# Designing an antibody Fv against a DUF7041 domain-containing protein from Araneus ventricosus

Target sequence: MEETSNVKIPPFNFSVPQLWFIMVEATFEIAVSKPIISSVTKYNYCVAHITSEAAVIVRDVIVCSDRTNPYKHLKEDIVNDAVNPKRKKSDISSPARG

Starting Fv, with heavy chain (HC) and light chain (LC) each numbered sequentially: VH: EVQLVESGGGLVQPGGSLKLSCAASGFTFSDNGMHWVRQASGKGLEWVGRIMKKSYDYATAYAASMRGRLTISRDDSKNTAFLQMNSLKSDDTAMYYCVILGKYAPYQWGQGTLVTVSS VL: DIVMTQSPLSLSVTPGEPASISCRSSQSLQFAKDVNTLEWYLQKPGQSPQPLIYLASNRASGVPDRFSGSGSGTDFTLKIIRVEAEDAGTYYCMQGLQLPLTFGQGTRLEIK

A model of the two together, with the target as the first chain:
């Protein structure tokens, strides 16, 4: 794991995840000691800050044994799902409220 | 409605081979990874292996107990996943399920296909 | 491998009474803040496992609200407020954090 520097990840924004990744990537580039470029390190920072709604979307990434580029897969799955109209509540049910 | 239908089970002798199929419908098959899970009669559930979707280069993983004897493949144009089993042993006798993780739902299971390995 | 341990392994309950099943993992199942990759299934005799709870506390579609899941980290609980006859079967927990996916031993629920 790369040394963590003075990096502050902004709160996850499920409504506009493309913007969130833009901000996160800018944060990785300006890290105090050196830029964060490792896919595993970027992944670890991101998963610490995503919400449960996003976590449901990326469950395949969780069980993926390929650690070569986990950040790429995480970003793609979250961002591509955000532009998918099938993500609407009527497409897949939310947990029932009793 | 999501449906997973396994087929290709049957009786086979020890040392033999068998290829199971999992036909999928009611969802976009190519967007999902596929798992195989088995259950011997009166026993618990055991994960067997998995194949990922195309964006993950169809990466496979196998349970240690099955490594070297299994090949998982898929044909996205036919909405079908396959489990090729070789060098079968009597303790491979089990109901074999295909299992899919939907992006927005719990794991979905097929009905299973029975594999019996017996002399 | 993450070892999943259920207790009790067998349970006999009078209709209308509560039931509670425990599942423990050998390591934390927390994937993200407030996200635990723990699933619960019911397997009725002669059937495939049916999903009950995903991500520790979310009921699957069509599951009655008498079922609830709770817990985090390494300790999880499935509760049934008032058991009904159709709840009979074997309950399994499963961790979805890492391969191999692993299951608890099962808890057989019988209705008196």
């Amino acid at each position: 794991m790369e040394e963590t520097s003075n990096v502050k990840i902004p709160p996850f924004n499920f409504s506009v995840p493309q913007l969130w990744f833009i901000m996160v990537e800018a944060t990785f580039e300006i890290a105090v000691s050196k830029p964060i470029i490792s896919s595993v390190t970027k992944y670890n920072y991101c998963v610490a800050h995503i919400t449960s709604e996003a976590a449901v979307i990326v469950r395949d990434v969780i069980v993926c044994s390929d650690r070569t580029n986990p950040y790429k897969h995480l970003k793609e799955d979250i961002v591509n799902d955000a532009v998918n109209p099938k993500r609407k509540k009527s497409d897949i049910s939310s947990p029932a409220r009793g | 409605e999501v449906q997973l239908v396994e087929s290709g089970g049957g009786l086979v002798q020890p040392g033999g081979s068998l290829k199971l199929s999992c036909a999928a419908s009611g969802f976009t098959f190519s967007d999902n990874g596929m798992h195989w899970v088995r259950q011997a009669s009166g026993k618990g559930l055991e994960w067997v292996g998995r194949i990922m979707k195309k964006s993950y280069d169809y990466a496979t993983a196998y349970a240690a107990s099955m490594r070297g004897r299994l090949t998982i493949s898929r044909d996205d144009s036919k909405n079908t996943a396959f489990l090729q089993m070789n060098s079968l042993k009597s303790d491979d006798t089990a109901m074999y399920y295909c299992v899919i993780l939907g992006k927005y739902a719990p794991y979905q299971w097929g009905q299973g296909t029975l594999v019996t390995v017996s002399s | 491998d993450i070892v999943m341990t259920q207790s009790p392994l067998s349970l006999s309950v009078t209709p209308g009474e509560p039931a509670s099943i425990s599942c423990r993992s050998s390591q934390s199942l927390q994937f993200a803040k407030d996200v635990n990759t723990l699933e619960w299934y019911l397997q009725k005799p002669g059937q495939s496992p049916q999903p009950l709870i995903y991500l520790a506390s979310n009921r699957a579609s069509g599951v009655p609200d008498r079922f609830s899941g709770s817990g985090s980290g390494t300790d999880f609980t499935l509760k049934i407020i008032r058991v009904e006859a159709e709840d009979a079967g074997t309950y399994y927990c499963m961790q979805g954090l890492q391969l191999p996916l692993t299951f608890g031993q099962g808890t057989r629920l019988e209705i008196k």

All structures are computed, and each effect comes from comparing predicted interfaces rather than from measurement.

## The HC loops and CDR-L1

Round 1 introduces HC Ser55Thr and HC Tyr104Lys, and with them the complex is predicted to hold as before. HC Thr55 gains a backbone hydrogen bond to target His73, while HC Lys104 keeps the tyrosine's contact with target Ile57 but loses Asp81 and Arg87. Gain and loss may cancel. Only improvements are carried forward, so the starting design remains the parent sequence.

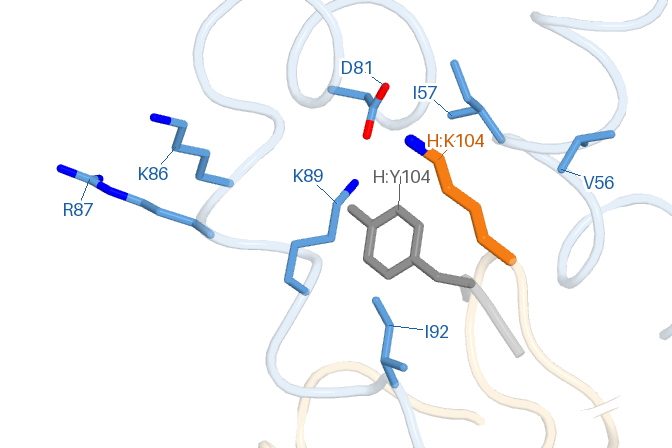
HC Tyr104Lys near target Ile57, Asp81 and Arg87, with the old side chain gray, the new one orange and target residues blue. In every panel, a dashed line is a polar contact in that particular model; a bond that most other predictions lack is treated as absent in the text.

In round 2, the HC Pro106Gly and LC Phe31Ile mutant looks like an improvement in predicted binding. Either HC residue only grazes target Arg59. LC Phe31 covers target Val47, Ala55, Val58 and Ile62, whereas isoleucine keeps only Ile62. Meanwhile, LC Tyr54 and Leu55 gain target Val56 and Ala55 respectively, so the smaller residues may let neighbors settle closer. This becomes the parent sequence.

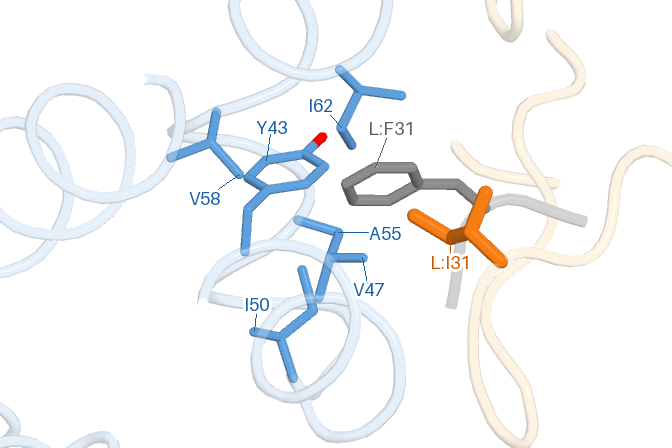
LC Phe31Ile beside target Val47, Ala55, Val58 and Ile62.

Round 3 evaluates LC Ile31Phe with LC Leu97Thr, and the result is a looser predicted binder than the parent sequence. The restored ring reaches only target Ile62, LC Tyr54 loses target Val56, and LC Thr97 stays peripheral. This fits a preference for isoleucine at LC position 31, although neither round isolates it.

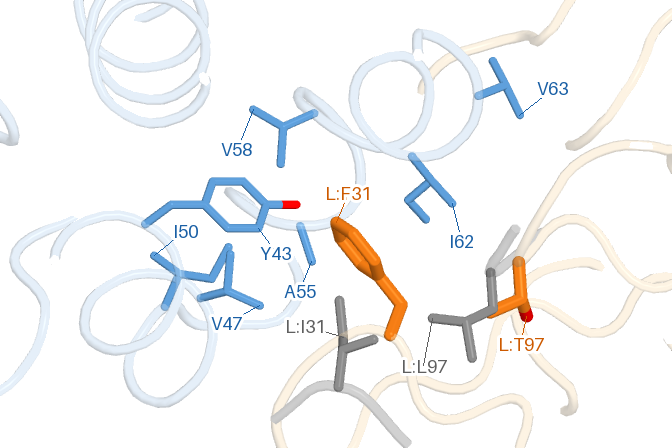
LC Ile31Phe and Leu97Thr near target Val58, Ile62 and Val63.

## Around target Arg59, Asp60 and Arg87

Owing to HC His35Ala and LC Glu39Gln in round 4, the predicted complex weakens sharply. In the parent sequence, HC His35 hydrogen-bonds to target Asp60 and LC Glu39 forms a salt bridge with target Arg59. Alanine lacks the polar group and glutamine the charge, so either loss could matter. The mutant cannot be placed reliably on the target.

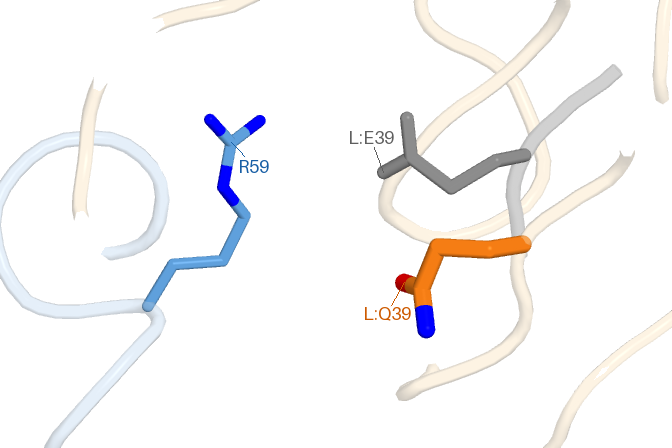
LC Glu39Gln beside target Arg59.

The round 5 mutant, HC Leu101Asn with HC Lys103Arg, looks like a step forward in the prediction. Where leucine merely rests against target Arg59, the asparagine amide adds hydrogen bonds to it and to the backbone of target Val56 and Ile57. HC Arg103 keeps the salt bridge to target Asp81, adds a backbone hydrogen bond to Arg59 and touches Val56 and Ile92. These gains apparently outweigh the like charge of nearby target Arg87, and both replacements enter the parent sequence.

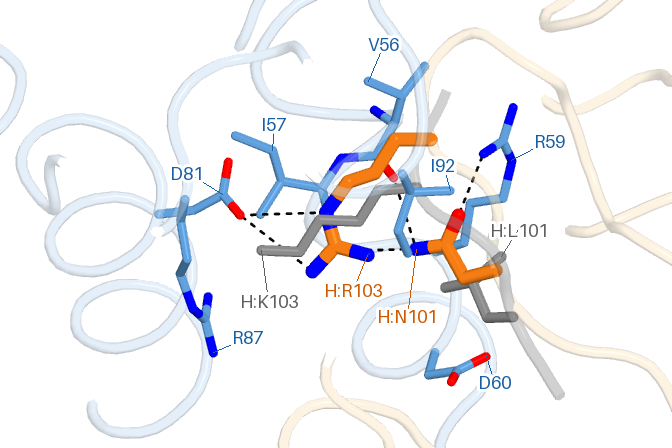
HC Leu101Asn and Lys103Arg among target Val56, Ile57, Arg59 and Asp81.

Round 6 tests HC Thr28Lys with HC Tyr107Trp, and the binder is predicted to be about as tight as the parent sequence. HC position 28 loses a faint contact with target Asp91. Tryptophan still lies against target Arg59 but lacks tyrosine's hydrogen bond to Asp60, suggesting that this bond is dispensable.

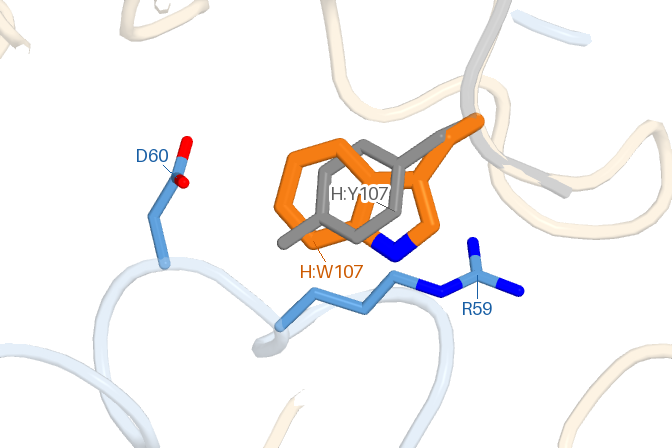
HC Tyr107Trp beside target Arg59 and Asp60.

With HC Asn32Met and HC Arg103Glu in round 7, the modelled complex stays about as stable. HC Glu103 turns the salt bridge with target Asp81 into a like-charge pairing but keeps the backbone bond to Arg59. HC Met32 finds target Lys86, and the binder repositions, which may offset the charge reversal.

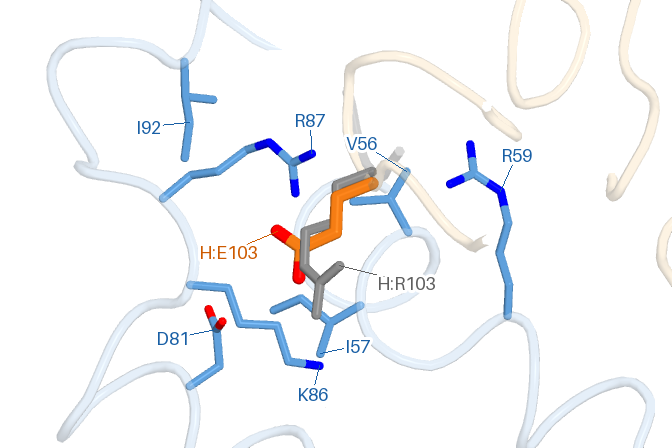
HC Arg103Glu near target Arg59, Asp81 and Arg87.

In round 8, the HC Gly102Trp and LC Glu39Phe mutant looks like a large step backward in predicted binding. Tryptophan reaches target Asp91, where glycine only skims Arg59, Ile92 and Ser93. Phenylalanine touches target Arg59 but cannot pair with its charge, and HC His35 loses target Asp60. New hydrogen bonds elsewhere apparently fail to compensate.

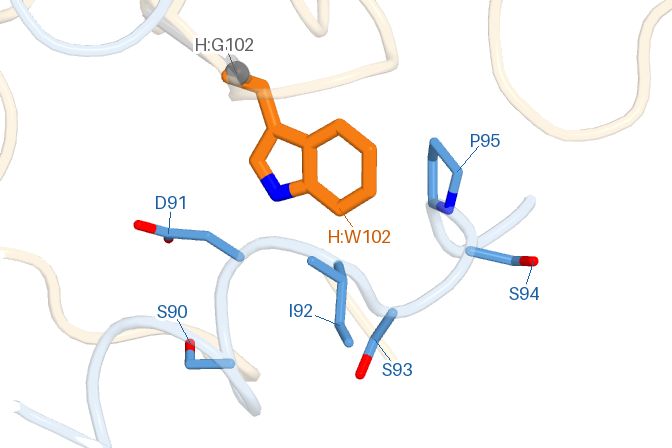
HC Gly102Trp near target Asp91, Ile92 and Ser93.

Round 9 evaluates HC Asp31Glu with LC Glu39Met, giving a far looser predicted binder with no dependable placement. HC Asp31 pairs with target Arg87, and glutamate preserves that charge, whereas methionine removes the charge facing target Arg59. Suspicion falls on losing LC Glu39, shared with rounds 4 and 8 though never tested alone.

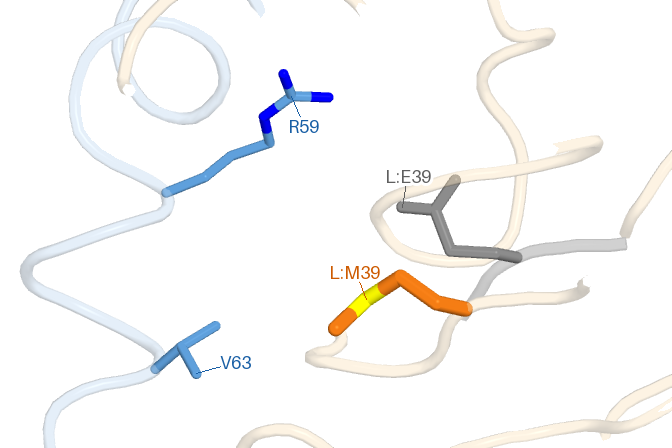
LC Glu39Met near target Arg59 and Val63.

After HC Asp31Gly and LC Leu97Arg in round 10, the predicted complex holds much as before. Glycine gives up the salt bridge to target Arg87, and LC Arg97, like leucine, only brushes target Ile62 and Val63. That bridge seems expendable, which further implicates LC Glu39 in round 9.

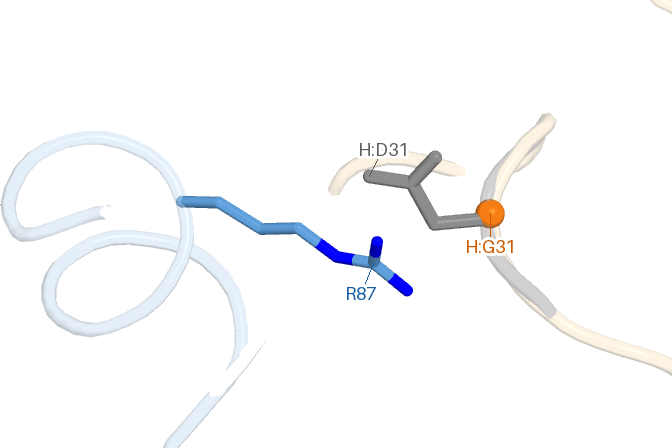
HC Asp31Gly beside target Arg87.

The round 11 mutant, HC Asn101Leu with HC Gly106Pro, looks like a wash in the prediction. Leucine forfeits the hydrogen bonds to target Val56, Ile57 and Arg59, and proline makes no lasting contact. The binder shifts, and HC Gly33 gains a backbone bond to target Asp60. Both replacements restore starting residues, so the earlier gains cannot simply be credited to HC Asn101 and Gly106.

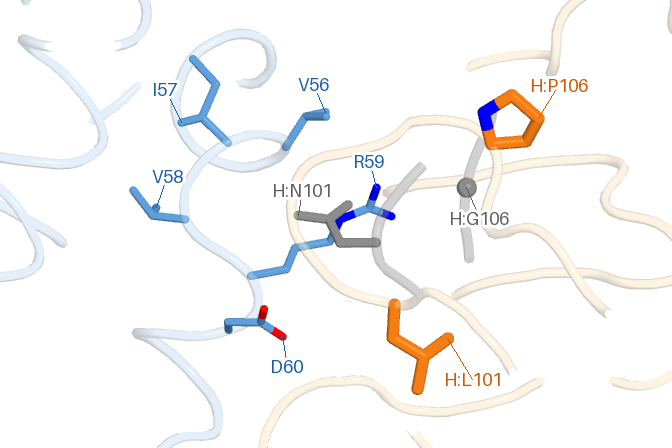
HC Asn101Leu and Gly106Pro near target Val56, Ile57, Arg59 and Asp60.

## The target surface from Ile62 to Asp77, and the interface rim

Round 12 examines HC Gly106Leu with LC Leu101Ile, and the binder is predicted to be far looser than the parent sequence. HC Gly106 lies at the edge of target Arg59, and LC Leu101 rests on target Val63. The mutant has no trustworthy placement, so contacts cannot explain the drop. Leucine may crowd a site that accepts glycine or compact proline, or isoleucine's branching may fit poorly.

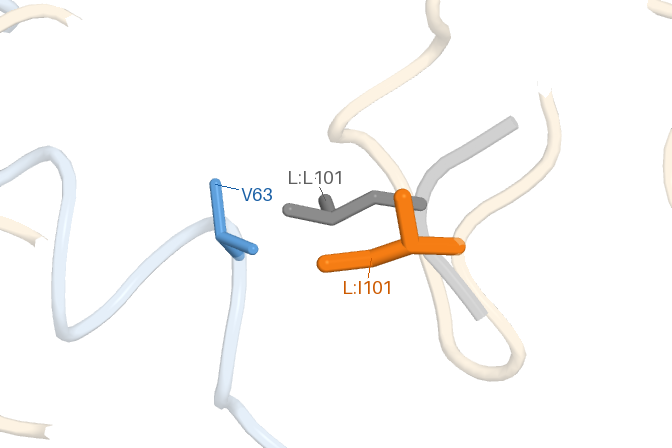
LC Leu101Ile beside target Val63.

With HC Gly26Trp and HC Tyr56Ala in round 13, the complex is predicted to stay about as strong. Tryptophan only skirts target Ser90 and Asp91. Alanine gives up the ring's packing against target Cys64 and His73, which therefore seems to contribute little.

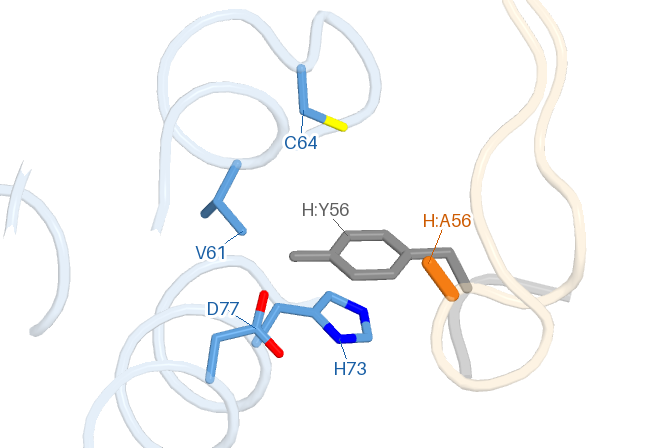
HC Tyr56Ala near target Cys64, His73 and Asp77.

In round 14, the LC Ala32Thr and LC Leu101Val mutant looks level with the parent sequence in predicted binding. Threonine adds target His49 to the existing Ala48 contact, while the shorter valine withdraws from target Val63. LC Leu99 gains a backbone hydrogen bond to Val63, and these small changes may balance.

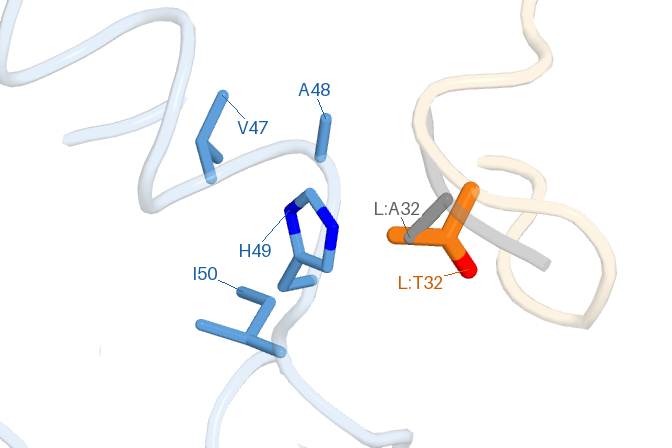
LC Ala32Thr beside target Ala48 and His49.

Round 15 evaluates LC Leu97Val with LC Leu99Ile, giving a predicted binder about as tight as the parent sequence. LC Val97 stays marginal to target Ile62 and Val63. LC Ile99 keeps the packing against Val63 and adds a backbone hydrogen bond to it, apparently too little to matter.

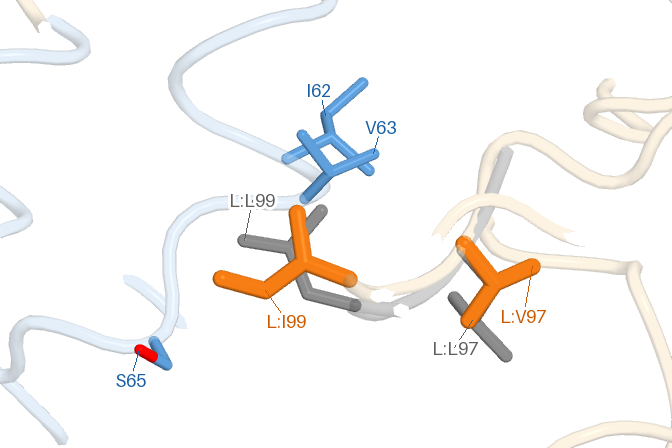
LC Leu97Val and Leu99Ile near target Ile62 and Val63.

Under HC Gly26Asn and LC Asn58Thr in round 16, the modelled complex holds about as well. The replacements lose only glancing contacts, with target Asp91 and Ser52 respectively. HC Tyr107 also loses its bond to target Asp60, again without evident cost.

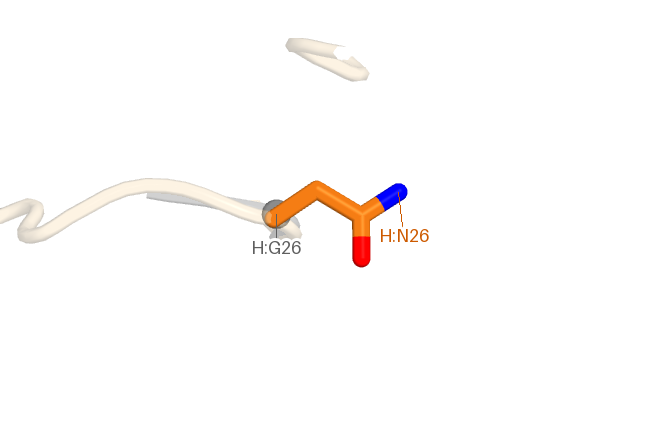
HC Gly26Asn, with no target residue close enough to be drawn.

The round 17 mutant, HC Tyr56Arg with LC Gly96Phe, looks like an improvement in predicted binding. Arginine gives up target Cys64, keeps His73 and forms salt bridges with the acidic Glu76 and Asp77. Phenylalanine lies against target Arg59, Ile62 and Val63, seemingly filling space that glycine leaves empty. Either or both could explain the gain, and both join the parent sequence.

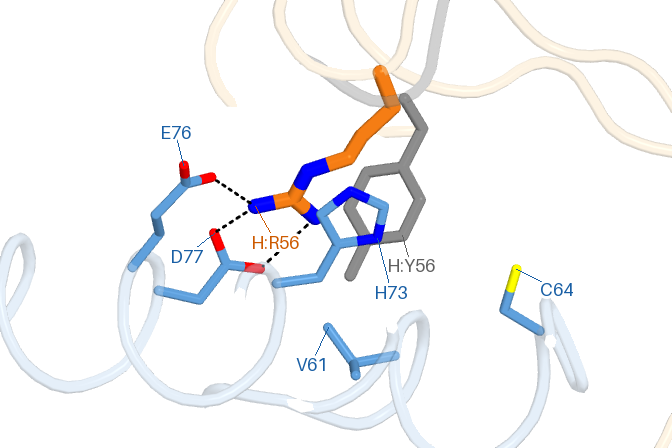
HC Tyr56Arg near target His73, Glu76 and Asp77.

Round 18 tests LC Tyr54Gly with LC Phe96Pro, and the result is a far looser predicted binder. Glycine removes a framework contact with target Val56. Proline keeps target Val63 and gains a backbone bond to Cys64, but abandons Arg59 and Ile62. The binder moves and HC His35 loses target Asp60, suggesting that one or both rings help hold it in place.

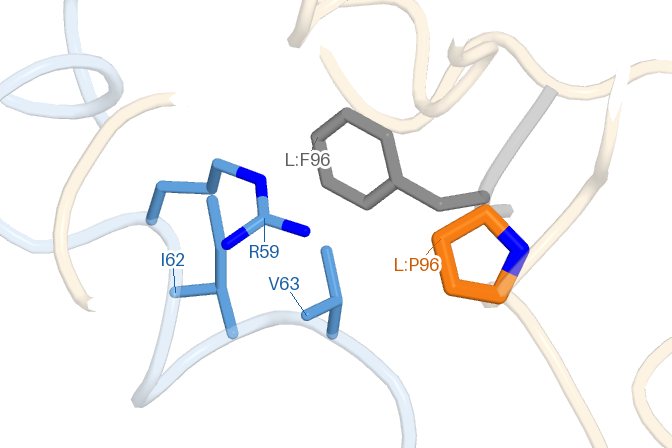
LC Phe96Pro near target Arg59, Ile62 and Val63.

## What the target wants

The best design comes from round 17 and carries HC Tyr56Arg, Leu101Asn, Lys103Arg and Pro106Gly, with LC Phe31Ile and Gly96Phe. It is predicted to bind far better than the start, with moderate confidence in the interface.

Final sequence: VH: EVQLVESGGGLVQPGGSLKLSCAASGFTFSDNGMHWVRQASGKGLEWVGRIMKKSRDYATAYAASMRGRLTISRDDSKNTAFLQMNSLKSDDTAMYYCVINGRYAGYQWGQGTLVTVSS VL: DIVMTQSPLSLSVTPGEPASISCRSSQSLQIAKDVNTLEWYLQKPGQSPQPLIYLASNRASGVPDRFSGSGSGTDFTLKIIRVEAEDAGTYYCMQFLQLPLTFGQGTRLEIK

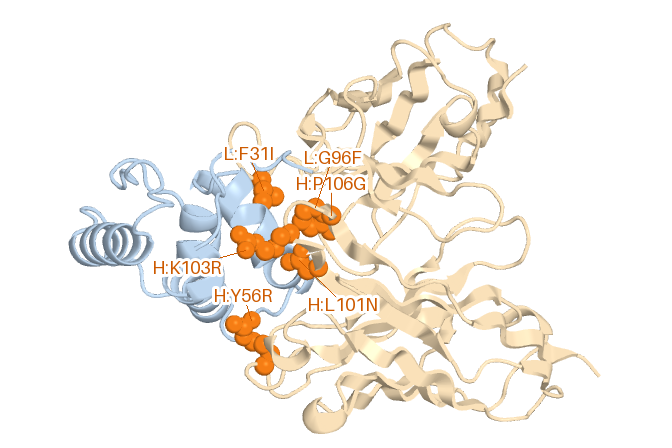
The whole final complex, with the target pale blue, the binder pale orange and side chains that differ from the start as orange spheres.

The predictions favor a binder centered on the target helix around Arg59. They most consistently support an acidic partner for that arginine, LC Glu39, with HC His35 hydrogen-bonding to neighboring target Asp60. The helix's nonpolar residues suit hydrophobic side chains: LC Tyr54 and Leu55 at target Val56, and LC Ile31, Phe96 and Leu99 across target Ile62 and Val63.

The favored design also meets target Glu76 and Asp77 with positive charge, from HC Arg56 and Lys53. HC Asn101 and Arg103 supply hydrogen bonds and a salt bridge to target Asp81, though each can be replaced in some combinations.

With the caveat that every replacement is tested in a pair, the predictions argue against neutralizing LC Glu39, removing the rings at LC positions 54 and 96 together, or placing large side chains at HC positions 102 and 106. Rim positions such as HC 26 and 28 and LC 58 appear to offer little.